# A helical minibinder against a SpoU-type methyltransferase

The surface covered by this binder was made mostly of loops, with a tryptophan and a phenylalanine from β-strands forming a hydrophobic patch among polar side chains and exposed backbone. It belongs to a tRNA/rRNA methyltransferase SpoU type domain-containing protein from Coriobacteriia. The binder, 63 residues long, laid two helices across it.

Target sequence: MQVKPYAYASLDDVVEAAGQGPALVLVLDHVTDEGNFGAIVRSAEVVGAAGVVIPKVRAAGVGVGAYKTSAGAVLHLPIAQVSNLAAALGRLKEAGFWAAGGTEHAEQDLWHAPLEGRLALVVGSEGEGISRLVREKCDFECRLPQRGRVESLNVAQAATALCYEWLRRTMAGGADE

Starting binder: QESAEERKLERIAIHTDNMAMVGSSMREQLEDADDPEERKQIRKILRKLEKKFEEWMKKILAQ

Co-folded model of the target and the binder:
Amino acid sequence: MQVKPYAYASLDDVVEAAGQGPALVLVLDHVTDEGNFGAIVRSAEVVGAAGVVIPKVRAAGVGVGAYKTSAGAVLHLPIAQVSNLAAALGRLKEAGFWAAGGTEHAEQDLWHAPLEGRLALVVGSEGEGISRLVREKCDFECRLPQRGRVESLNVAQAATALCYEWLRRTMAGGADE
Amino acid sequence: QESAEERKLERIAIHTDNMAMVGSSMREQLEDADDPEERKQIRKILRKLEKKFEEWMKKILAQ
Repeated sequence: MQVKPYAYASLDDVVEAAGQGPALVLVLDHVTDEGNFGAIVRSAEVVGAAGVVIPKVRAAGVGVGAYKTSAGAVLHLPIAQVSNLAAALGRLKEAGFWAAGGTEHAEQDLWHAPLEGRLALVVGSEGEGISRLVREKCDFECRLPQRGRVESLNVAQAATALCYEWLRRTMAGGADE
Repeated sequence: QESAEERKLERIAIHTDNMAMVGSSMREQLEDADDPEERKQIRKILRKLEKKFEEWMKKILAQ
């Protein structure tokens, strides 16, 4: 029996997995560390995201390290590689997603941004954040409030917090009934 | 197999439902908010999403 290499999904596969109702898609911009990538994929899988979108270049992909750091989550949701993240966001928006960017510069904190419904959530690297062209495709941005002296959370920690706010709002929408 | 028009109508329905869900949620949050700055934030982003939805609708109808 031959061990197969990991098979990436297409962007269309991710959109199909999202169905027609509420869905979360993570879009990773400049996440190059395999540990951070794996941790982000783990968080996405745990909250029931429909998939993860990564660029073909300047990005971590699925390998031995990512398998371990994701606790195997890379096998449980589609991960799409795309040549152009801005174009992928445009495609997701045409599929009914709002695009949100997690940035430290945003006026709205995560609790006052609509992190719910059909949402494409963009996260960037710790050093450079989200690239300008990708930010321009975001419909809104939000930040994690900070009370301490450290400028920002690690990117995987930030992604986890944003994923759980999406989950909280999505669950709250159904909780009253 | 779906026609181009059927796919367009499906996309409109999906996005309309999503905007309605988000809008309802944001309006409920606005009703519950007491702080004027919090209310201002909620109104600002709700208006922004309404404008973006209108622009999206114009774009897809032009296709």

Nothing here was measured: the structures and the effects on binding are all computed predictions. Each design was made from the best one so far, called the baseline.

## The target's loops and the edges of the site

For I42T, the predicted result was a gain in binding over the starting design. On the binder's second helix, Ile42 had rested against target His112, whereas threonine hydrogen-bonded to target Gln108. Binder Ser25 also gained a bond to target Arg169, and binder Gln29 moved its backbone bond from target Trp111 to His112, though some contacts farther away were lost. A small hydroxyl side chain probably suited this polar loop, and I42T was carried forward.

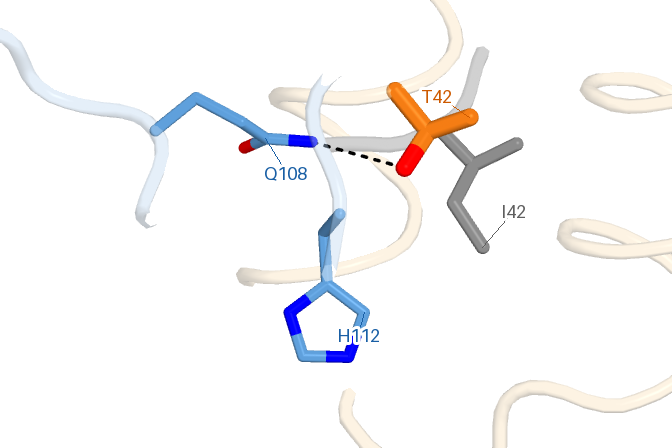
I42T beside target Gln108 and His112, with the old side chain in gray, the new one in orange and target residues in blue. These views use one predicted model apiece and draw its polar contacts as dashes; only those that persist from model to model count as bonds in the text.

The E10S mutation was neutral for predicted affinity. Glu10, early in the binder's first helix, had hydrogen-bonded to target Gln20, which the shorter serine scarcely reached. That bond seemed to be worth little, perhaps because water could replace it, and the baseline was unchanged.

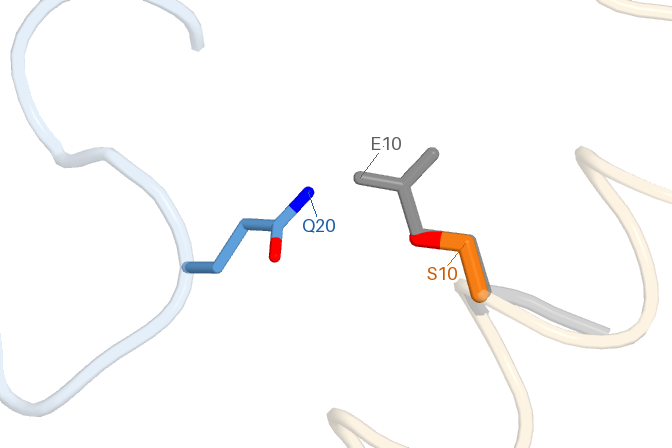
E10S and target Gln20.

With S25E, computed binding went down sharply. Ser25, on the binder's first helix, had hydrogen-bonded to target Glu116 and Arg169. Glutamate lost those bonds and merely lay against Glu116, while binder Gln41 lost a bond to target Glu107. Extra length and an acid placed beside another acid could both have hurt, so serine stayed.

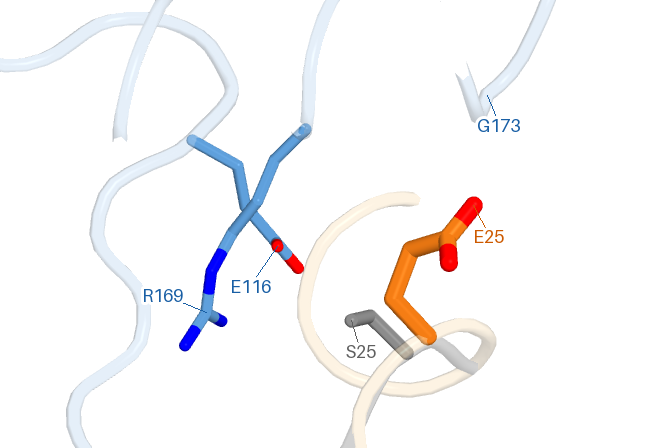
S25E with target Glu116, Arg169 and Gly173.

Predicted affinity after Q29S stood far below that of the baseline. One turn along from Ser25, binder Gln29 had bridged the backbone of target His112 and the side chain of target Arg169. Serine made no lasting contact, presumably being too short to span that gap, and the mutation was dropped.

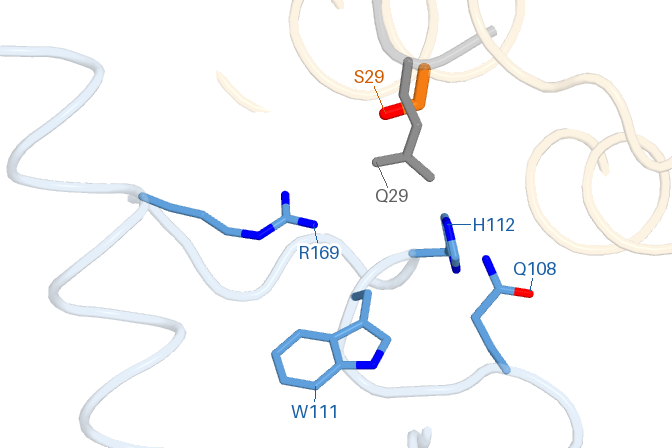
Q29S with target Gln108, Trp111, His112 and Arg169.

With I14V, the binder was expected to hold the target much as before. Valine on the first helix touched target Gln20 and Arg118 just as isoleucine had, so the extra carbon appeared dispensable. The baseline kept Ile14.

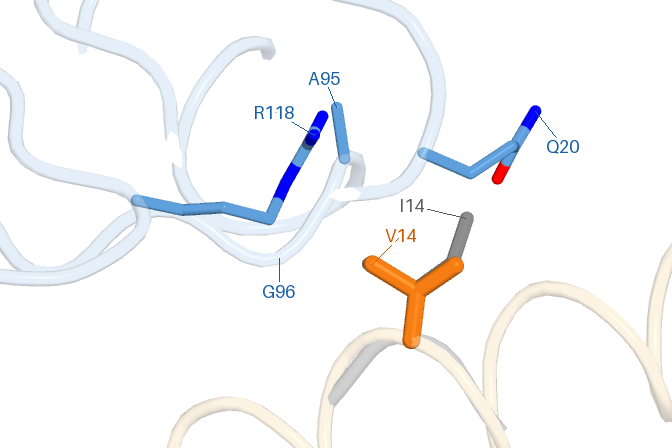
I14V among target Gln20, Ala95, Gly96 and Arg118.

In a word, the prediction for Q41R was better. Gln41, on the binder's second helix, had hydrogen-bonded to target Glu107. Arginine lay along both Glu107 and Gln108 and bonded to the latter, while binder Glu38 switched its hydrogen bond from target His112 to Gln108, coming close to the like charge of target Asp109. A long, positive side chain plausibly suited this acidic loop, although no salt bridge from it appeared. Q41R joined the baseline.

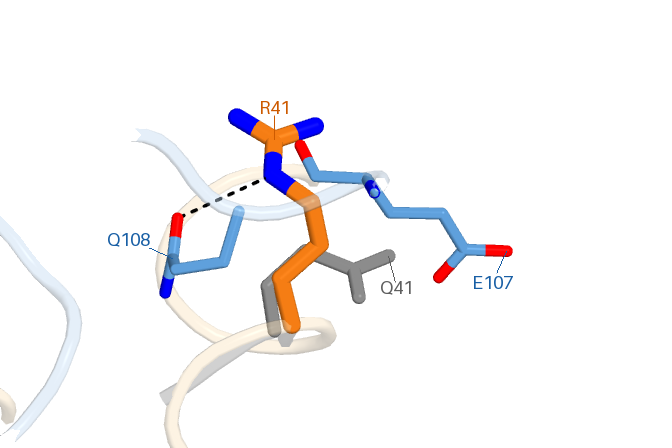
Q41R beside target Glu107 and Gln108.

When M21F was examined, modelled binding came out on a par with the baseline. On the first helix, phenylalanine traded methionine's contact with target Pro22 for contacts with target Glu116, Gly117, Thr170 and Gly173. Touching more of the target brought no evident benefit, and Met21 remained.

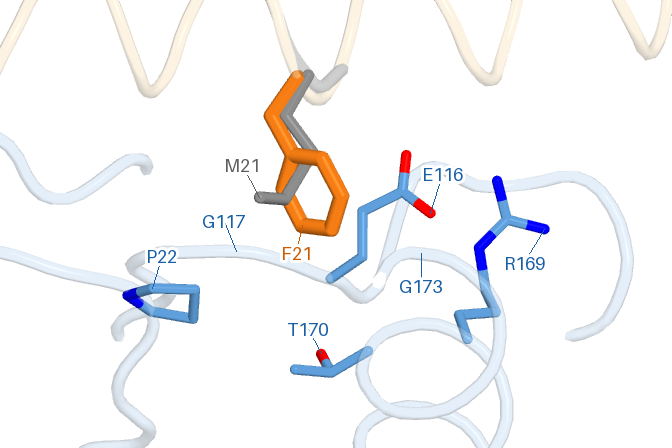
M21F with target Pro22, Glu116, Gly117, Thr170 and Gly173.

The R11K mutation left predicted affinity essentially unchanged. Arg11, on the binder's first helix, had formed a salt bridge with target Glu94, whereas lysine found no regular partner. Exposed ion pairs often earn little once the cost of shedding water is paid, which may have applied here. Arg11 was retained.

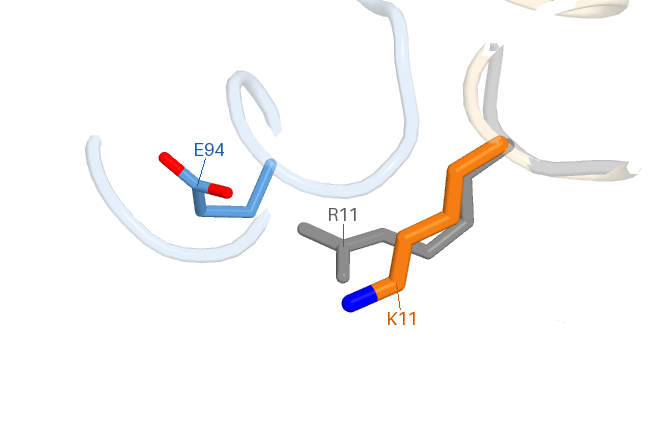
R11K and target Glu94.

## The hydrophobic patch and its rim

With I45L, computed binding stayed put. Leucine on the second helix covered the same target residues as isoleucine: Gln108, Pro114 and Phe140. Binder Glu38 and Arg41 lost their hydrogen bonds to Gln108 at no apparent net cost. Either aliphatic shape seemed to serve, and Ile45 stayed.

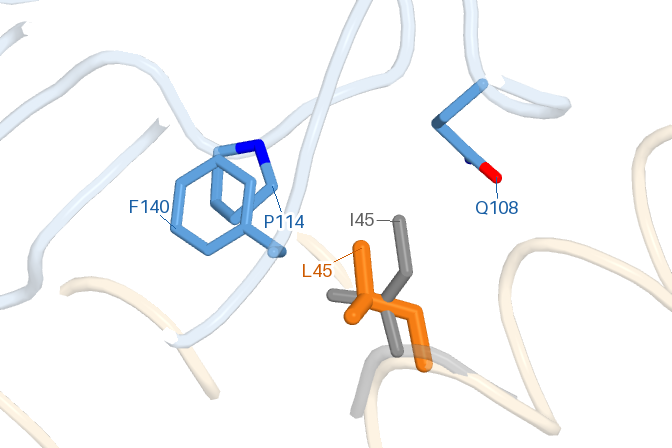
I45L against target Gln108, Pro114 and Phe140.

Modelled affinity after L49S fell far below that of the baseline. Leu49, on the binder's second helix, had nestled against target Trp98 and Phe140. Serine reached only Trp98, and binder Ile45 also lost touch with Phe140. A small polar group probably left the aromatic patch poorly covered, so leucine was kept.

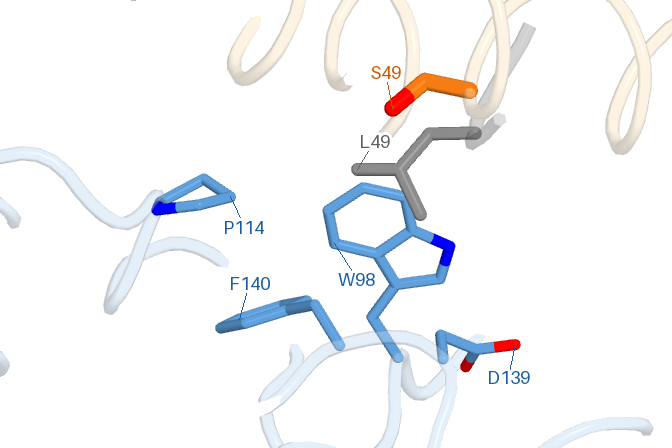
L49S with target Trp98, Pro114, Asp139 and Phe140.

With E10I/A13R/W56R, the binder was predicted to bind more avidly. On the first helix, Ile10 kept contact with target Gln20 without the hydrogen bond, and Arg13 only grazed that residue, where alanine had made no lasting contact. On the second helix, Trp56 had merely brushed target Glu94. Arg56 hydrogen-bonded to the backbone of target Lys93 and Phe97, lay against Lys93 and Trp98, and formed a salt bridge with target Asp139.

Elsewhere, binder Arg11 lost its salt bridge, and binder Lys52 no longer sat near the like charge of target Lys93. Arg56 looked the likeliest source of the gain, but this design could not separate the mutations. All three were carried forward.

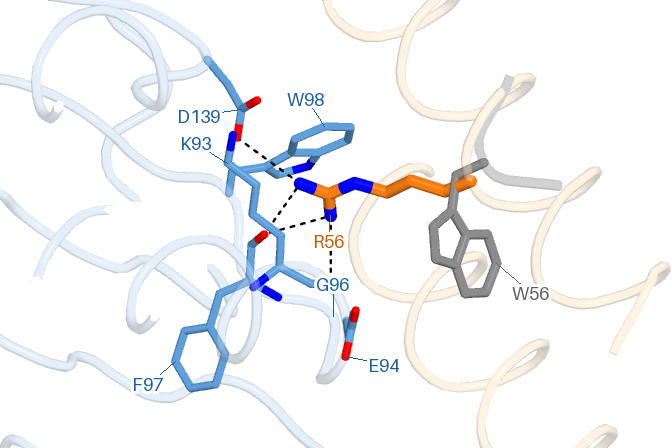
W56R with target Lys93, Glu94, Phe97, Trp98 and Asp139.

Put briefly, the prediction for E38D/L49F/F53Y was much worse. Along the binder's second helix, Asp38 lost glutamate's bond to target Gln108 and hardly reached His112, Phe49 added target Pro114 to leucine's contacts, and Tyr53 largely gave up phenylalanine's contact with target Trp98. Binder Met19 also came away from Trp98, and binder Gln29 from His112. Larger rings may have displaced the first helix, but no single mutation could be blamed, and none was kept.

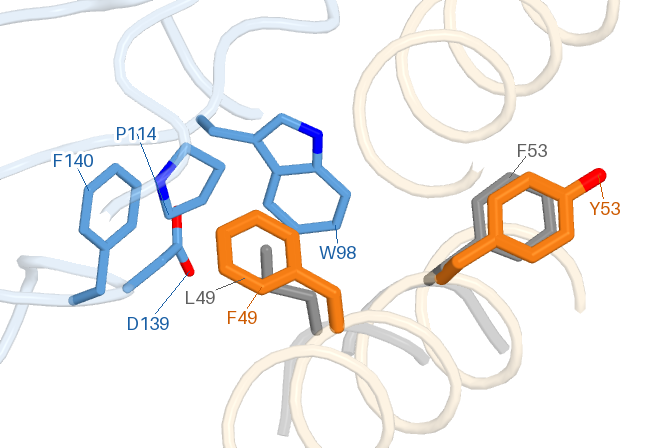
L49F/F53Y with target Trp98, Pro114, Asp139 and Phe140.

For M19Q, the computed result was parity with the baseline. Met19, on the binder's first helix, had leaned on target Trp98, and glutamine hydrogen-bonded to it instead. One interaction apparently paid for the other, and methionine stayed.

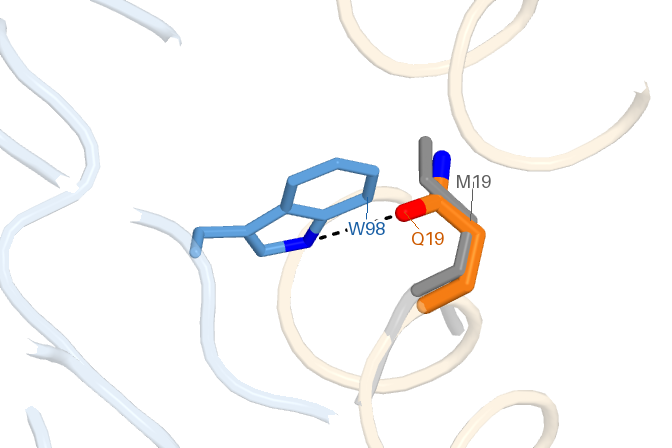
M19Q beside target Trp98.

## The Gln108–His112 loop

The E38N mutation was neutral for modelled affinity. Near the start of the binder's second helix, asparagine preserved glutamate's bond to target Gln108 and added one to target His112, while binder Arg41 gained a bond to the backbone of target Glu107. The extra hydrogen bonds brought no gain, for reasons the contacts did not reveal, and Glu38 remained.

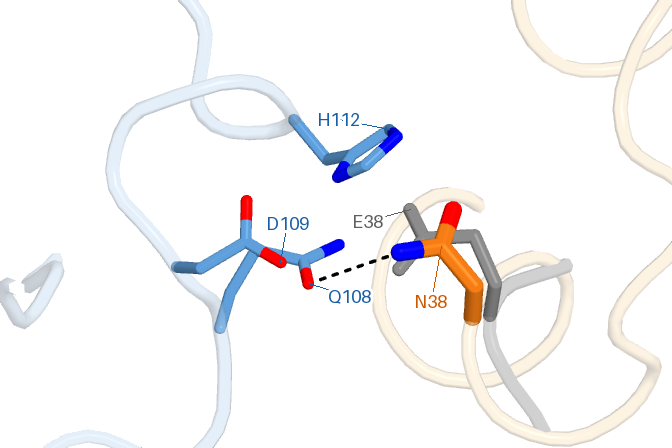
E38N with target Gln108, Asp109 and His112.

With E38T, predicted binding again held steady. Threonine still touched target His112 but lost the bond to Gln108, and binder Gln29 shifted from His112 to the backbone of target Trp111. Neither the charge nor the hydrogen bond of binder Glu38 seemed essential. The baseline was unchanged.

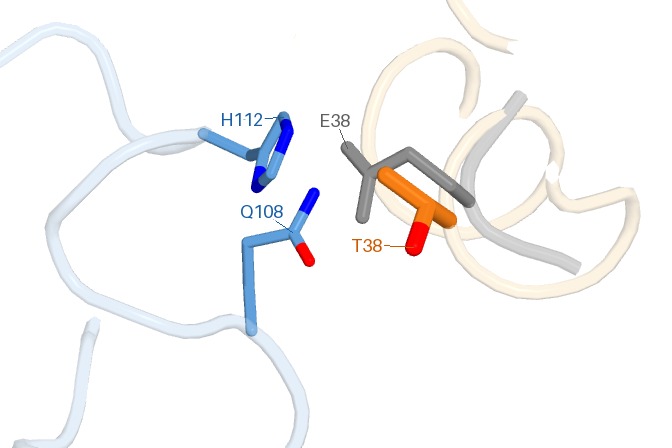
E38T with target Gln108 and His112.

## Around Trp98 and Asp139

Computed affinity after L49Y stood far below that of the baseline. Tyrosine hydrogen-bonded to target Trp98 and touched Pro114, but lost leucine's contact with Phe140. The binder's first helix also loosened, with Asn18, Met19 and Val22 losing contacts to target Gly96, Trp98 and Pro114, respectively. Taken with the serine and phenylalanine designs, this suggested a site suited to a medium-sized nonpolar side chain. Leu49 stayed.

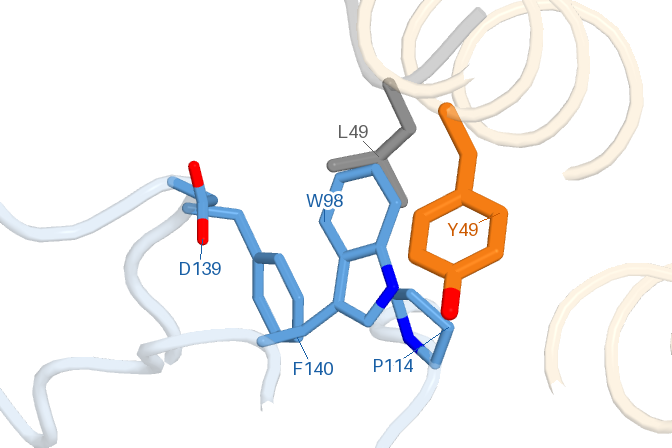
L49Y with target Trp98, Pro114, Asp139 and Phe140.

With R56Y, the binder was expected to bind less avidly. Tyrosine rested against target Lys93 and Glu94, but made neither arginine's backbone hydrogen bonds nor its salt bridge to target Asp139. Binder Lys52 was again close to the positive charge of Lys93. As a single mutation, this supported the view that Arg56 contributed in its own right, and arginine was kept.

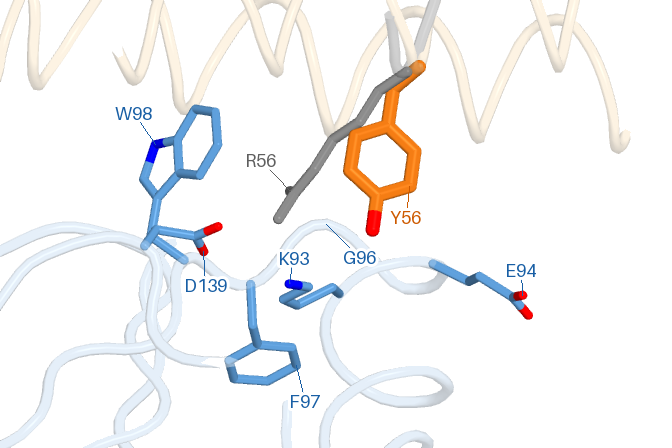
R56Y with target Lys93, Glu94, Phe97, Trp98 and Asp139.

The short verdict on E38H/K52P/R56H was far worse predicted binding. On the binder's second helix, His38 touched target His112 but lost the bond to Gln108. Pro52 and His56 both gave up salt bridges to target Asp139, and His56 also lacked arginine's backbone bonds. Farther off, binder Gln29 let go of target Arg169. Proline has no amide hydrogen and may have distorted the helix, though its share of the loss could not be isolated. The design was set aside.

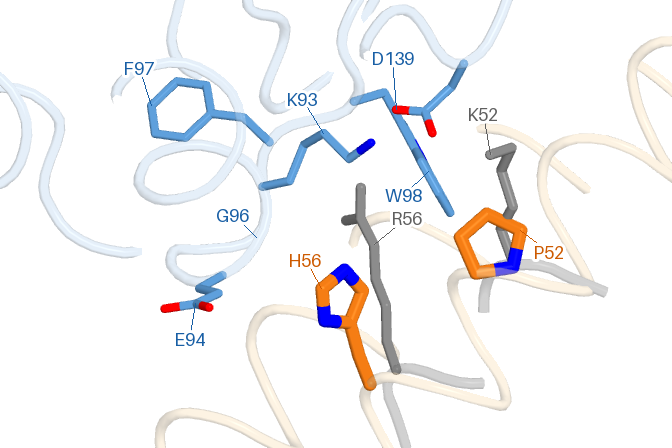
K52P/R56H with target Lys93, Glu94, Phe97, Trp98 and Asp139.

## Around Pro114, Glu116 and Arg169

For R13S/S25L/M26Q, the modelled result was a large loss of binding relative to the baseline. On the binder's first helix, Ser13 lost a glancing contact with target Gln20, and Gln26 lost methionine's contact with target Pro114. Leu25 lay against Pro114 and Glu116 but could not make serine's hydrogen bonds, and binder Gln29 lost its bonds to target His112 and Arg169. The outcome was consistent with S25E and Q29S, which disturbed the same polar network, although any of these mutations might have contributed. None was carried forward.

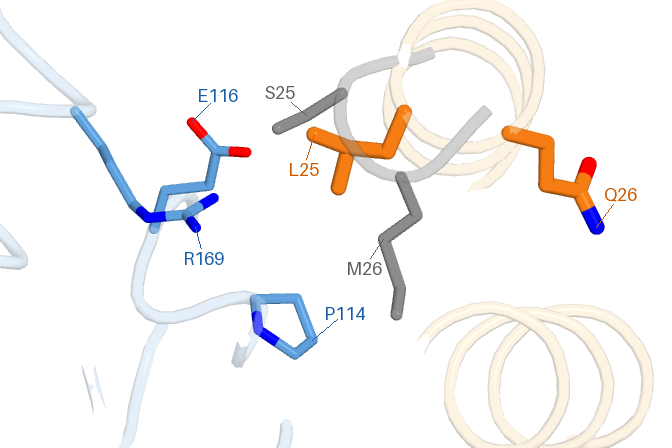
S25L/M26Q with target Pro114, Glu116 and Arg169.

## The whole interface

The best design overall was E10I/A13R/Q41R/I42T/W56R. Its predicted binding was far better than that of the starting binder, and its interface was modelled with confidence.

Final binder: QESAEERKLIRIRIHTDNMAMVGSSMREQLEDADDPEERKRTRKILRKLEKKFEERMKKILAQ

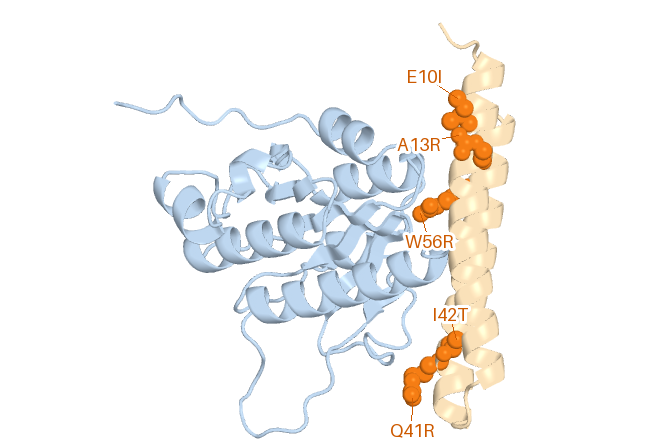
The final complex, with the target in pale blue, the binder in pale orange and side chains that differ from the start as orange spheres.

The predictions favored a binder with an aliphatic centre and well-placed polar groups on either side. Over target Trp98 and Phe140, that meant leucine at binder position 49, alongside isoleucine or leucine at 45. On one side, they favored a small serine at 25 to bond with target Glu116 and Arg169, a glutamine at 29 long enough to link Arg169 to the loop backbone, and arginine at 41 and threonine at 42 facing target Gln108. On the other, they favored arginine at 56, reaching both the target's backbone and Asp139.

Binder positions 10, 11, 14, 19, 21 and 38 tolerated the single mutations tried. The predictions argued against larger side chains at 25, a short one at 29, small polar or aromatic ones at 49, and a ring in place of arginine at 56. With less certainty, since it was never tried alone, they also argued against proline at 52.